Reading an antibody interface one variant at a time

The target is a STAS domain-containing protein from Pseudoalteromonas, and the sequence below may be one domain of it.

Target sequence: MIGHGKISCTWQSNILHLNVFGPFNVIGVKSAFEELKKQATICSQDTWYRIDVIDEQTLGCPEVMKIIGQTYVWSLENNCQMIAIVCANRVQLSLLNAFIEKSGLNIRAFTNQEEAIATLHNLSTQRG

Starting antibody, VH then VL, each numbered sequentially from its first residue: VH: EVQLQQSGAEVVRSGASVKLSCTASGFTLSDFAIHWVKQRPEKGLEWIGWIWTDDSTEYVPKFQGKATMTADTSSNTAYLQLSSLTSEDTAVYYCNAKKEFSINYVDYWGQGTLVTVSA VL: DIVMTQSQKFMSTSVGDRVSITCKASQNVDKFLAWYQQKPGQSPKLMIYSSSKRYTGVPDRFTGSGSGTDFTLTISNMQSEDLADYFCQQALEDPETFGAGTKLELK

Modelled complex:
Amino acid sequence: MIGHGKISCTWQSNILHLNVFGPFNVIGVKSAFEELKKQATICSQDTWYRIDVIDEQTLGCPEVMKIIGQTYVWSLENNCQMIAIVCANRVQLSLLNAFIEKSGLNIRAFTNQEEAIATLHNLSTQRG
Amino acid sequence: EVQLQQSGAEVVRSGASVKLSCTASGFTLSDFAIHWVKQRPEKGLEWIGWIWTDDSTEYVPKFQGKATMTADTSSNTAYLQLSSLTSEDTAVYYCNAKKEFSINYVDYWGQGTLVTVSA
Amino acid sequence: DIVMTQSQKFMSTSVGDRVSITCKASQNVDKFLAWYQQKPGQSPKLMIYSSSKRYTGVPDRFTGSGSGTDFTLTISNMQSEDLADYFCQQALEDPETFGAGTKLELK
């Protein structure tokens, strides 16, 4: 079975920027998880932040959503201080806010990318 | 104290349906992912699926057509309905409430419900 | 489905021994691996989650290790109350499959 979905990763200072292109199947999201781990490890950041800019098709079936959640846990357990998720629409924002509330993970959902970047940048310089 | 109380043992006819319950006390069930697990002596532990109760979302990836998971937040109760019962469905069924995606893991189990399918 | 293999069905041991129970995943599950203890007539009890983290109330003689595909549960200074079935479970993807179990018995 062929994997679907992809991410592209770019570091800006200690903020890892993920552009996320759905739809994902399980093979695809597992592959993206390995790419995320590779990028986080190669840069050897002491502490870092993560921002995901997701497209309208990223949030998919429950099996994929489970693994996406695992990527958040992995990041936060590996020196990621906070995750910002820039949603493509209000449906995604509502779904992610519900997930964030229930999980208690240090994640915040946005609809504006500039606001998300500014938020993480302010947190990064305050710790600095 | 914290408890998941499951409904009592069931003896049901082949071809019938049964609905098992799992009621939480000491915590709010809608804050947890509810897993269901089947156990037969010769087959070990078999994961059925999970559901988030507060989103009214149902997930039955492995037992499609056989099992239906639901929840009622007002009674703090999760349900597993098994349909078209056969002898292969004779097992103990556990509910398991997990705090999904939490760094501080929480894992509560019900006592299990024996379902016996008779001819 | 990810197959979880516990190659040892039974292990004979004595009080005070160090016991190691192994579990192998058919695919990379990272560290999303749990160990459960089950005694006759009881529900499973979580012992170790995330491969190596002890659950609340679990004695420190229980140690989990491994990542990827190969995992080990080690019991140092085995006690009589540790006689039980032990199951691994992967939690990376649905279905969250279990190993067939390893039963710990007295010599």
């Amino acid at each position: 079975m062929i994997g679907h979905g992809k991410i592209s990763c770019t570091w800006q200072s200690n903020i890892l920027h993920l552009n996320v292109f759905g739809p994902f199947n399980v093979i695809g999201v597992k592959s993206a998880f390995e790419e995320l781990k590779k990028q986080a490890t190669i840069c050897s950041q002491d502490t870092w932040y993560r921002i995901d800019v997701i497209d309208e098709q990223t949030l998919g079936c429950p099996e994929v959503m489970k693994i996406i959640g695992q990527t958040y846990v992995w990041s936060l357990e590996n020196n990621c201080q906070m995750i910002a998720i820039v949603c493509a629409n209000r449906v995604q924002l509502s779904l992610l806010n519900a997930f964030i509330e229930k999980s208690g993970l240090n994640i915040r959902a946005f609809t504006n990318q500039e606001e998300a970047i500014a938020t993480l940048h302010n947190l990064s310089t305050q710790r600095g | 104290e914290v408890q998941l109380q499951q409904s009592g043992a069931e003896v049901v006819r082949s071809g019938a349906s049964v609905k098992l319950s799992c009621t939480a006390s000491g915590f709010t069930l809608s804050d947890f992912a509810i897993h269901w697990v089947k156990q037969r002596p010769e087959k070990g532990l078999e994961w059925i699926g999970w559901i988030w109760t507060d989103d009214s979302t149902e997930y039955v990836p492995k037992f499609q057509g056989k099992a239906t998971m639901t929840a009622d937040t007002s009674s703090n109760t999760a349900y597993l309905q098994l349909s078209s019962l056969t002898s292969e469905d004779t097992a103990v069924y556990y509910c398991n409430a997990k705090k999904e995606f939490s760094i501080n893991y929480v894992d509560y189990w019900g006592q299990g419900t024996l379902v016996t399918v008779s001819a | 489905d990810i197959v979880m293999t516990q190659s040892q069905k039974f292990m004979s041991t004595s009080v005070g021994d160090r016991v190691s129970i192994t579990c192998k995943a058919s695919q990379n599950v990272d560290k999303f691996l749990a160990w459960y203890q089950q005694k006759p007539g009881q529900s499973p009890k979580l012992m170790i989650y995330s491969s190596s983290k002890r659950y609340t109330g679990v004695p420190d003689r229980f140690t989990g290790s491994g990542s990827g595909t190969d995992f080990t549960l080690t019991i140092s200074n085995m006690q009589s109350e540790d006689l039980a079935d032990y199951f691994c479970q992967q939690a990376l993807e649905d279905p969250e499959t279990f190993g067939a179990g390893t039963k710990l018995e007295l010599k």

All the structures and binding outcomes described here are computed predictions; none has been measured.

The first variant pairs I103L in VH with E93M in VL. With both installed, the binder should prove much inferior to the starting design, which is the first reference and stays so. I103 sits in CDR-H3 and packs against target L76. E93, in CDR-L3, forms a salt bridge with target K30 and also packs on target I67. The model can't place the variant reliably, so there are no new contacts to compare. I103L trades one greasy side chain for another of the same size, while E93M removes a negative charge that faces a lysine. The lost charge is the likelier problem, though this pair alone can't prove it.

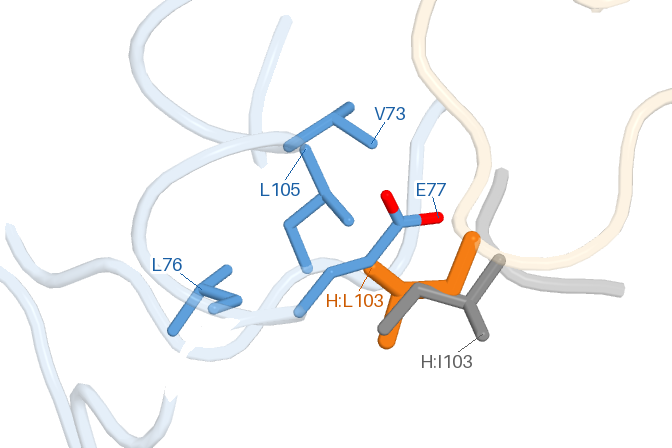
I103L in VH near target residues V73, L76, E77 and L105, with the old side chain in gray, the new one in orange and the target's residues in blue. These views use one predicted model apiece and draw its polar contacts as dashes; a bond that most other predictions lack is treated as absent in the text.

Next comes a single mutation, F32L in VL. It is flagged as probably much looser than the reference, which is kept. F32 lies in CDR-L1, where its ring packs on target F33 and Q70. Leucine is still nonpolar, but it is smaller and has no aromatic ring. The variant has no dependable predicted pose, so its replacement contacts are unknown. A plausible reading is that leucine can't fill the space the ring occupies beside F33.

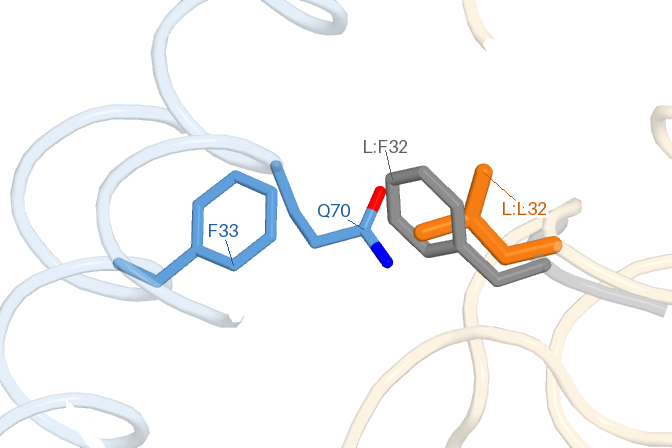
F32L in VL, laid onto the earlier design's pose, with target residues F33 and Q70.

The third variant combines D31A in VH with F32W and L92N in VL. Carrying all three, the complex is predicted to be much less stable than the reference, so none is adopted. D31, in CDR-H1, only grazes target K102. F32 packs on target F33 and Q70, and L92, in CDR-L3, packs on target F33 as well. Here too the model gives no pose worth interpreting. L92N puts a polar side chain where a nonpolar one met a phenylalanine, which probably hurts. F32W keeps an aromatic ring but makes it bulkier, and its share of the loss can't be separated from the others.

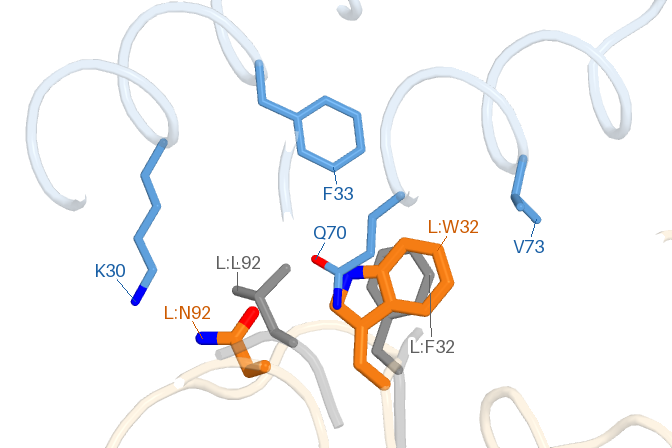
F32W and L92N in VL, with target residues K30, F33, Q70 and V73.

L92F in VL is the only mutation in the next variant. It is predicted to be favorable for binding, and the variant becomes the new reference. L92 touches target F33 alone, whereas F92 packs on K30, F33, I67 and Q70 of the target. Its neighbor E93 no longer packs on I67, but the salt bridge between E93 and target K30 remains. The likely gain is the broader aromatic surface, which covers more of the target than leucine does.

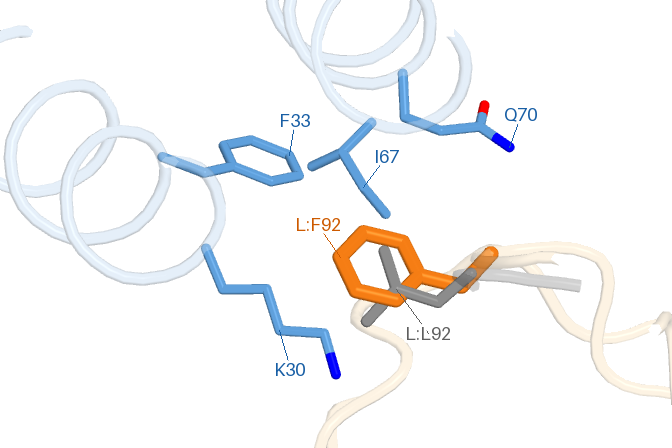
L92F in VL, with target residues K30, F33, I67 and Q70.

On that reference, the following variant makes S102R in VH together with F92M and D94F in VL. The three leave the binder much weaker by prediction, and the reference does not change. S102, in CDR-H3, makes only slight contact with target S103. F92 spreads over target K30, F33, I67 and Q70, while D94, also in CDR-L3, packs on target K66 and forms a salt bridge with it. No reliable pose emerges for the variant. D94F gives up a negative charge opposite a lysine, a probable cost, but F92M also removes a ring and S102R adds bulk and charge. The blame can't be divided.

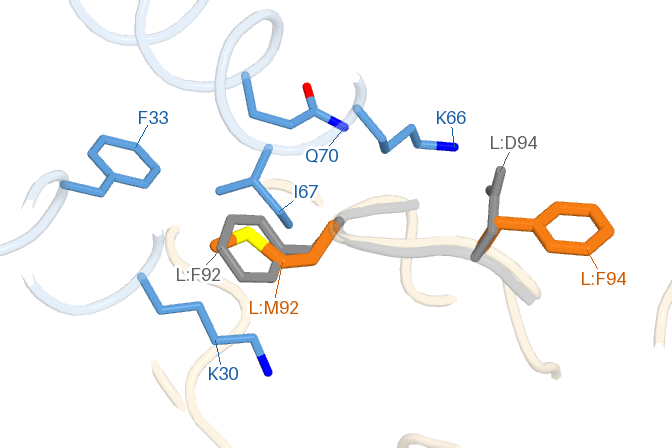
F92M and D94F in VL, laid onto the earlier design's pose, with target residues K30, F33, K66, I67 and Q70.

Another triple follows: E58S and S102T in VH, with A91V in VL. With these installed, the binder should prove superior to the reference, and all three mutations are carried forward. E58, in CDR-H2, sits near target E63, and two negative charges repel. S58 removes that clash and makes no steady contact of its own. T102 lightly touches target V73 and L105 instead of S103. V91, in CDR-L3, keeps the hydrogen bond from its backbone to target Q70, as A91 did. Elsewhere I103 now packs on target L76, while F101 in CDR-H3 loses its packing on V73. Relief of the like charges is a reasonable explanation, but the three mutations arrive together and none can claim the gain.

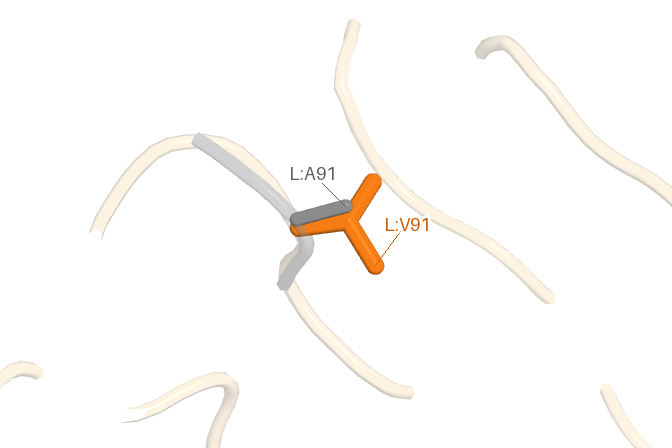
A91V in VL, with no target residue close enough to be drawn.

The next variant carries S30T in VH and S51A in VL. It is flagged as probably indistinguishable from the reference, which is retained. S30 is in CDR-H1 and S51 in CDR-L2, and neither has a steady contact with the target before or after the change. Both swaps are small, so a flat result fits positions that don't take part directly in the interface.

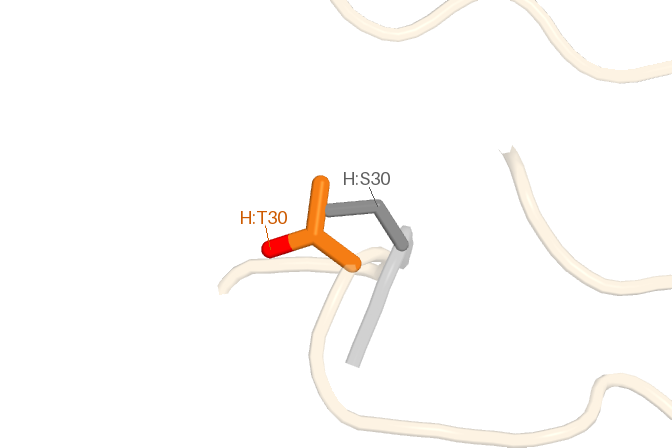
S30T in VH, with no target residue close enough to be drawn.

I103L in VH now returns, this time alone. Carrying it, the complex is predicted to be about as stable as the reference, and I103 stays. In the current reference I103 packs on target L76 and E77; L103 packs on E77 and L105 instead. One nonpolar contact is exchanged for another, which probably explains the even result. It also adds to the suspicion that E93M did the damage in the first variant, although the reference has changed since then.

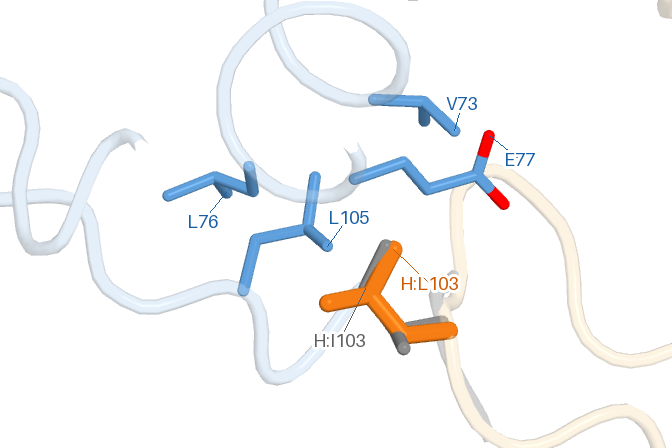
I103L in VH, with target residues V73, L76, E77 and L105.

Three mutations in CDR-L1 come next: N28D, D30S and F32L, all in VL. Together they are predicted to be strongly unfavorable for binding, and the reference holds. N28 hydrogen-bonds to target E34, D30 forms a salt bridge with target K37, and F32 packs on target F33, Q70 and V73. The variant has no trustworthy pose. F32L is already predicted to be costly by itself in the starting design, so it probably contributes here. N28D also sets a negative charge against E34, and D30S gives up the charge facing K37, but their separate effects remain unknown.

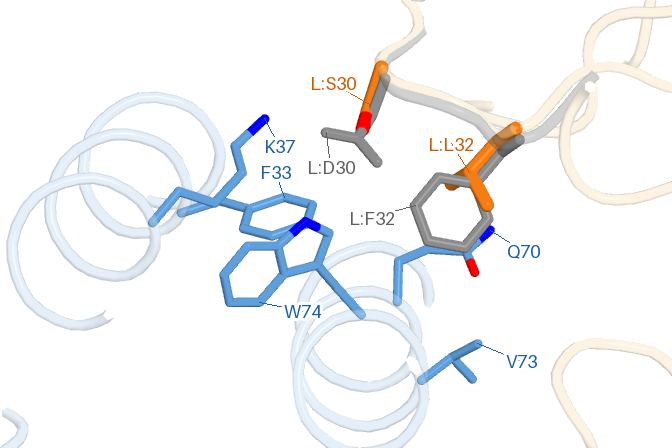
F32L and D30S in VL, laid onto the earlier design's pose, with target residues F33, K37, Q70, V73 and W74.

The next variant joins I103S in VH to Q27W and F92T in VL. This set leaves the binder much weaker by prediction, so nothing is adopted. I103 packs on target L76 and E77, Q27 in CDR-L1 hydrogen-bonds to target K30, and F92 covers K30, F33, I67 and Q70 while its backbone hydrogen-bonds to Q70. The model again offers no usable pose. I103S and F92T both swap nonpolar side chains for small polar ones, so lost hydrophobic packing is the likely theme, with Q27W an unresolved third factor.

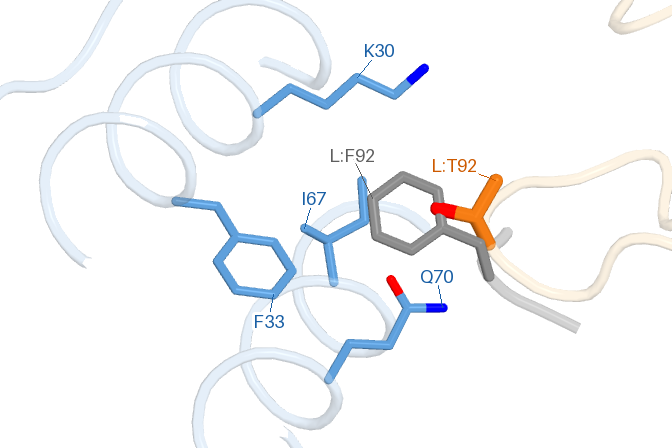
F92T in VL, with target residues K30, F33, I67 and Q70.

S50Q, K53R and F92Y, all in VL, make up the following variant. With them installed, the binder should prove much inferior, and the reference stands. This time the pose is readable. Q50, in CDR-L2, grazes target V73 and E77, where S50 grazed only E77. R53, also in CDR-L2, keeps the salt bridge to E77 that K53 made and packs on the same residue. Y92 still packs on K30 and F33 and keeps its backbone hydrogen bond to Q70, but loses its packing on I67 and Q70. Tyrosine's added hydroxyl may suit this partly greasy patch poorly, yet the modest contact changes hardly account for so large a drop.

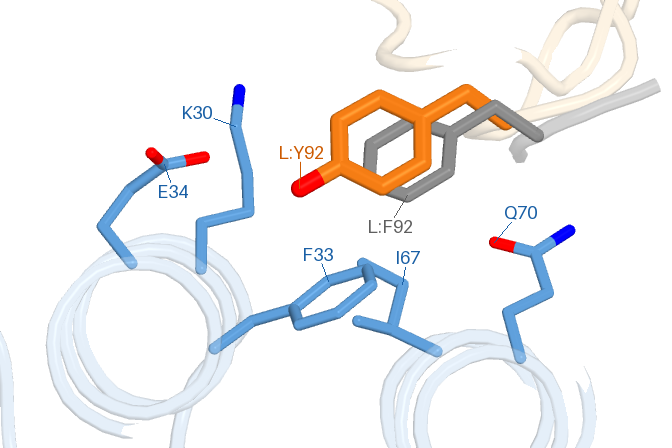
F92Y in VL, with target residues K30, F33, E34, I67 and Q70.

Both mutations in the next variant are in VH: W52Y and N104K. The pair is flagged as probably looser than the reference, and neither is kept. W52, in CDR-H2, packs on target K102, and Y52 does the same. N104, in CDR-H3, has no steady contact with the target, and nor does K104. The contacts therefore don't explain the loss. One possibility is that an extra positive charge is unwelcome near a surface with several lysines.

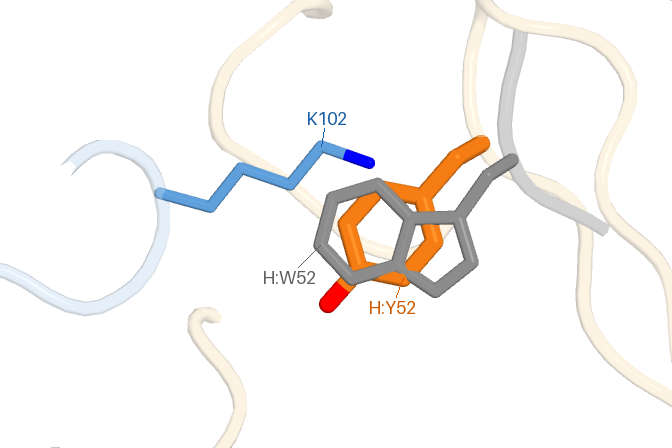
W52Y in VH, with target residue K102.

F101L in VH is then paired with S50Y in VL. Carrying both, the complex is predicted to be more stable than the reference, and the pair is carried forward. F101 packs on target K66, G69 and F99; L101 packs on those three and on Q70. In CDR-L2, Y50 packs on target E77, which S50 only brushed. The side chain of T102 also gains a hydrogen bond to the backbone of target S103. Against this, D54 in CDR-H2 loses its salt bridge with target K102, and D94 no longer packs on K66. The larger Y50 side chain plausibly helps by adding contact, but the two mutations are not separated.

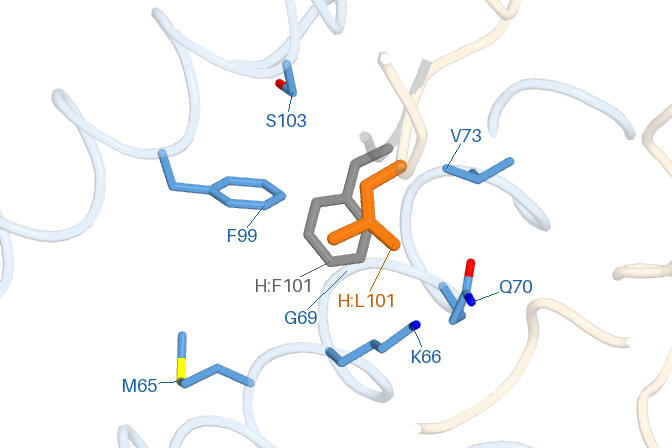
F101L in VH, with target residues M65, K66, G69, Q70, V73, F99 and S103.

The next variant has L101T in VH and D30E in VL. Together they are predicted to be unfavorable for binding, and the reference keeps L101 and D30. L101 packs on target K66, G69, Q70 and F99, while T101 makes only light contact with Q70, V73, S103 and L105. E30 still forms a salt bridge with target K37 and packs on F33 and K37, but its charge now lies near the like-charged E34. D54 regains its salt bridge with K102, evidently without making up the difference. Threonine's smaller, more polar side chain is a likely cause, though D30E may share it.

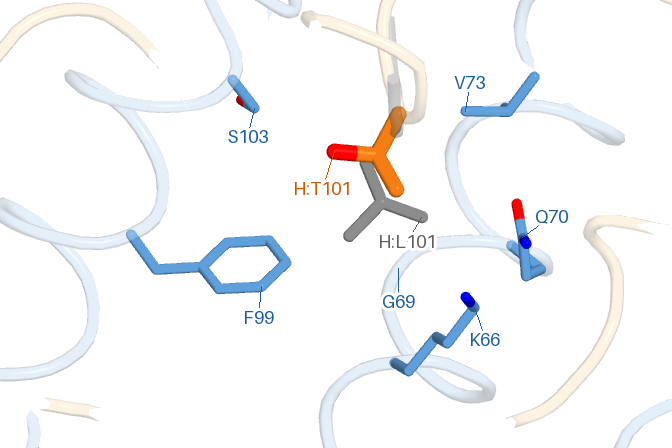
L101T in VH, with target residues K66, G69, Q70, V73, F99 and S103.

E93D in VL is tried alone. It leaves the binder much weaker by prediction, so E93 remains. The charge is the same and the side chain is one carbon shorter. D93 even keeps the salt bridge with target K30 and packs on it. Around it, D31 gains a salt bridge with K102, T102 packs on S103, and the backbone of V91 hydrogen-bonds to K66. In exchange, W52 loses its packing on K102, I103 its packing on E77, and Q27 its hydrogen bond to K30. The shorter side chain probably disturbs the fit around it, but this mixed tally doesn't fully explain so large a loss.

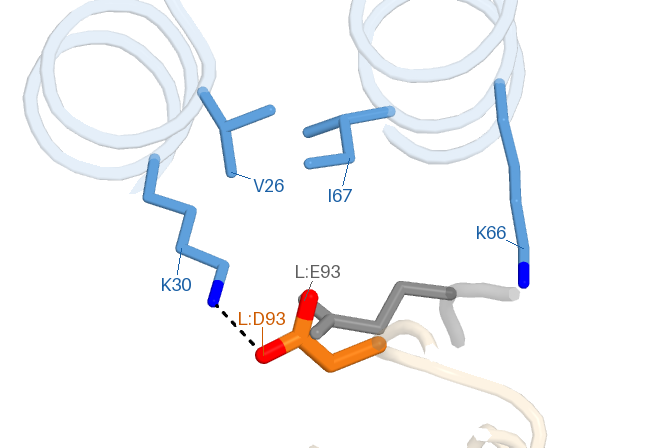
E93D in VL, with target residues V26, K30, K66 and I67.

W52Y returns in VH, now alongside L101F. The pair is flagged as probably indistinguishable from the reference, which is left as it is. Y52 packs on target K102 as W52 does. F101 packs on K66, G69, V73 and F99, giving up L101's contact with Q70. The side chain of K99 gains a hydrogen bond to the backbone of K102, and D94 packs on K66 again. Both swaps keep large, mostly nonpolar side chains in place, which fits an even result.

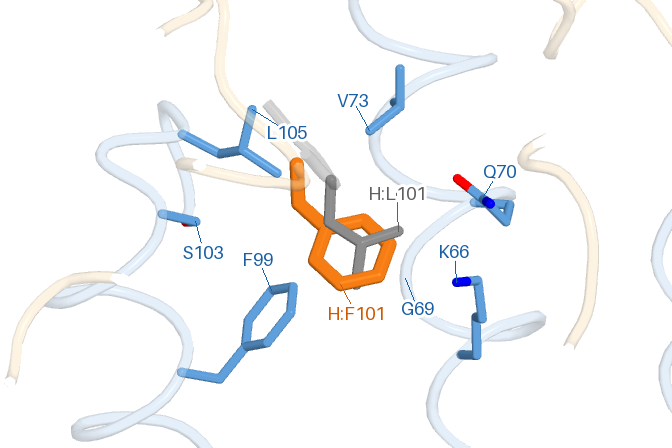
L101F in VH, with target residues K66, G69, Q70, V73, F99, S103 and L105.

The best design overall is therefore the variant with F101L and S50Y, built on L92F, E58S, S102T and A91V. It is predicted to bind far better than the starting antibody.

Final antibody, VH then VL: VH: EVQLQQSGAEVVRSGASVKLSCTASGFTLSDFAIHWVKQRPEKGLEWIGWIWTDDSTSYVPKFQGKATMTADTSSNTAYLQLSSLTSEDTAVYYCNAKKELTINYVDYWGQGTLVTVSA VL: DIVMTQSQKFMSTSVGDRVSITCKASQNVDKFLAWYQQKPGQSPKLMIYYSSKRYTGVPDRFTGSGSGTDFTLTISNMQSEDLADYFCQQVFEDPETFGAGTKLELK

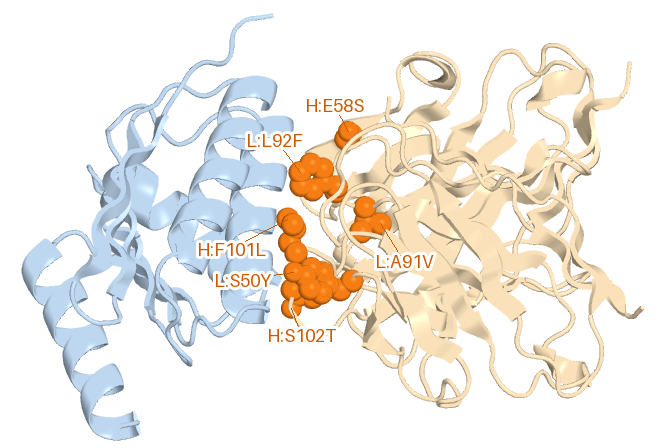
The whole final complex, with the target in pale blue, the binder in pale orange and the side chains that differ from the start as orange spheres.

What the predictions favor is a nonpolar core ringed by matched charges. In VL, position 92 calls for phenylalanine: it improves on leucine by itself, and every variant that replaces it with methionine, threonine or tyrosine falls far behind, though always with other changes present. Position 32 also favors phenylalanine. Leucine is poor there even alone, and tryptophan fails only in a combination, so it is not cleanly ruled out.

Position 93 of VL needs glutamate, facing target K30. Aspartate keeps the charge and still does badly, so length seems to matter as well. D30 and D94 face target K37 and K66, and negative charge looks sensible at both, but no variant tests either alone. K53 answers target E77, while tyrosine at position 50 may add useful contact with that same residue.

In VH, position 103 accepts isoleucine or leucine. Position 101 appears to want a sizeable nonpolar side chain, with leucine and phenylalanine both workable and threonine doubtful. An aromatic at position 52 suits target K102, and tyrosine may serve as well as tryptophan.

The predictions advise against shrinking or polarizing the core, removing negative charges that face the target's lysines, and placing negative charge beside its glutamates, as E58 did near E63. That last lesson, like the others drawn from combined mutations, remains an inference until each change is tried alone.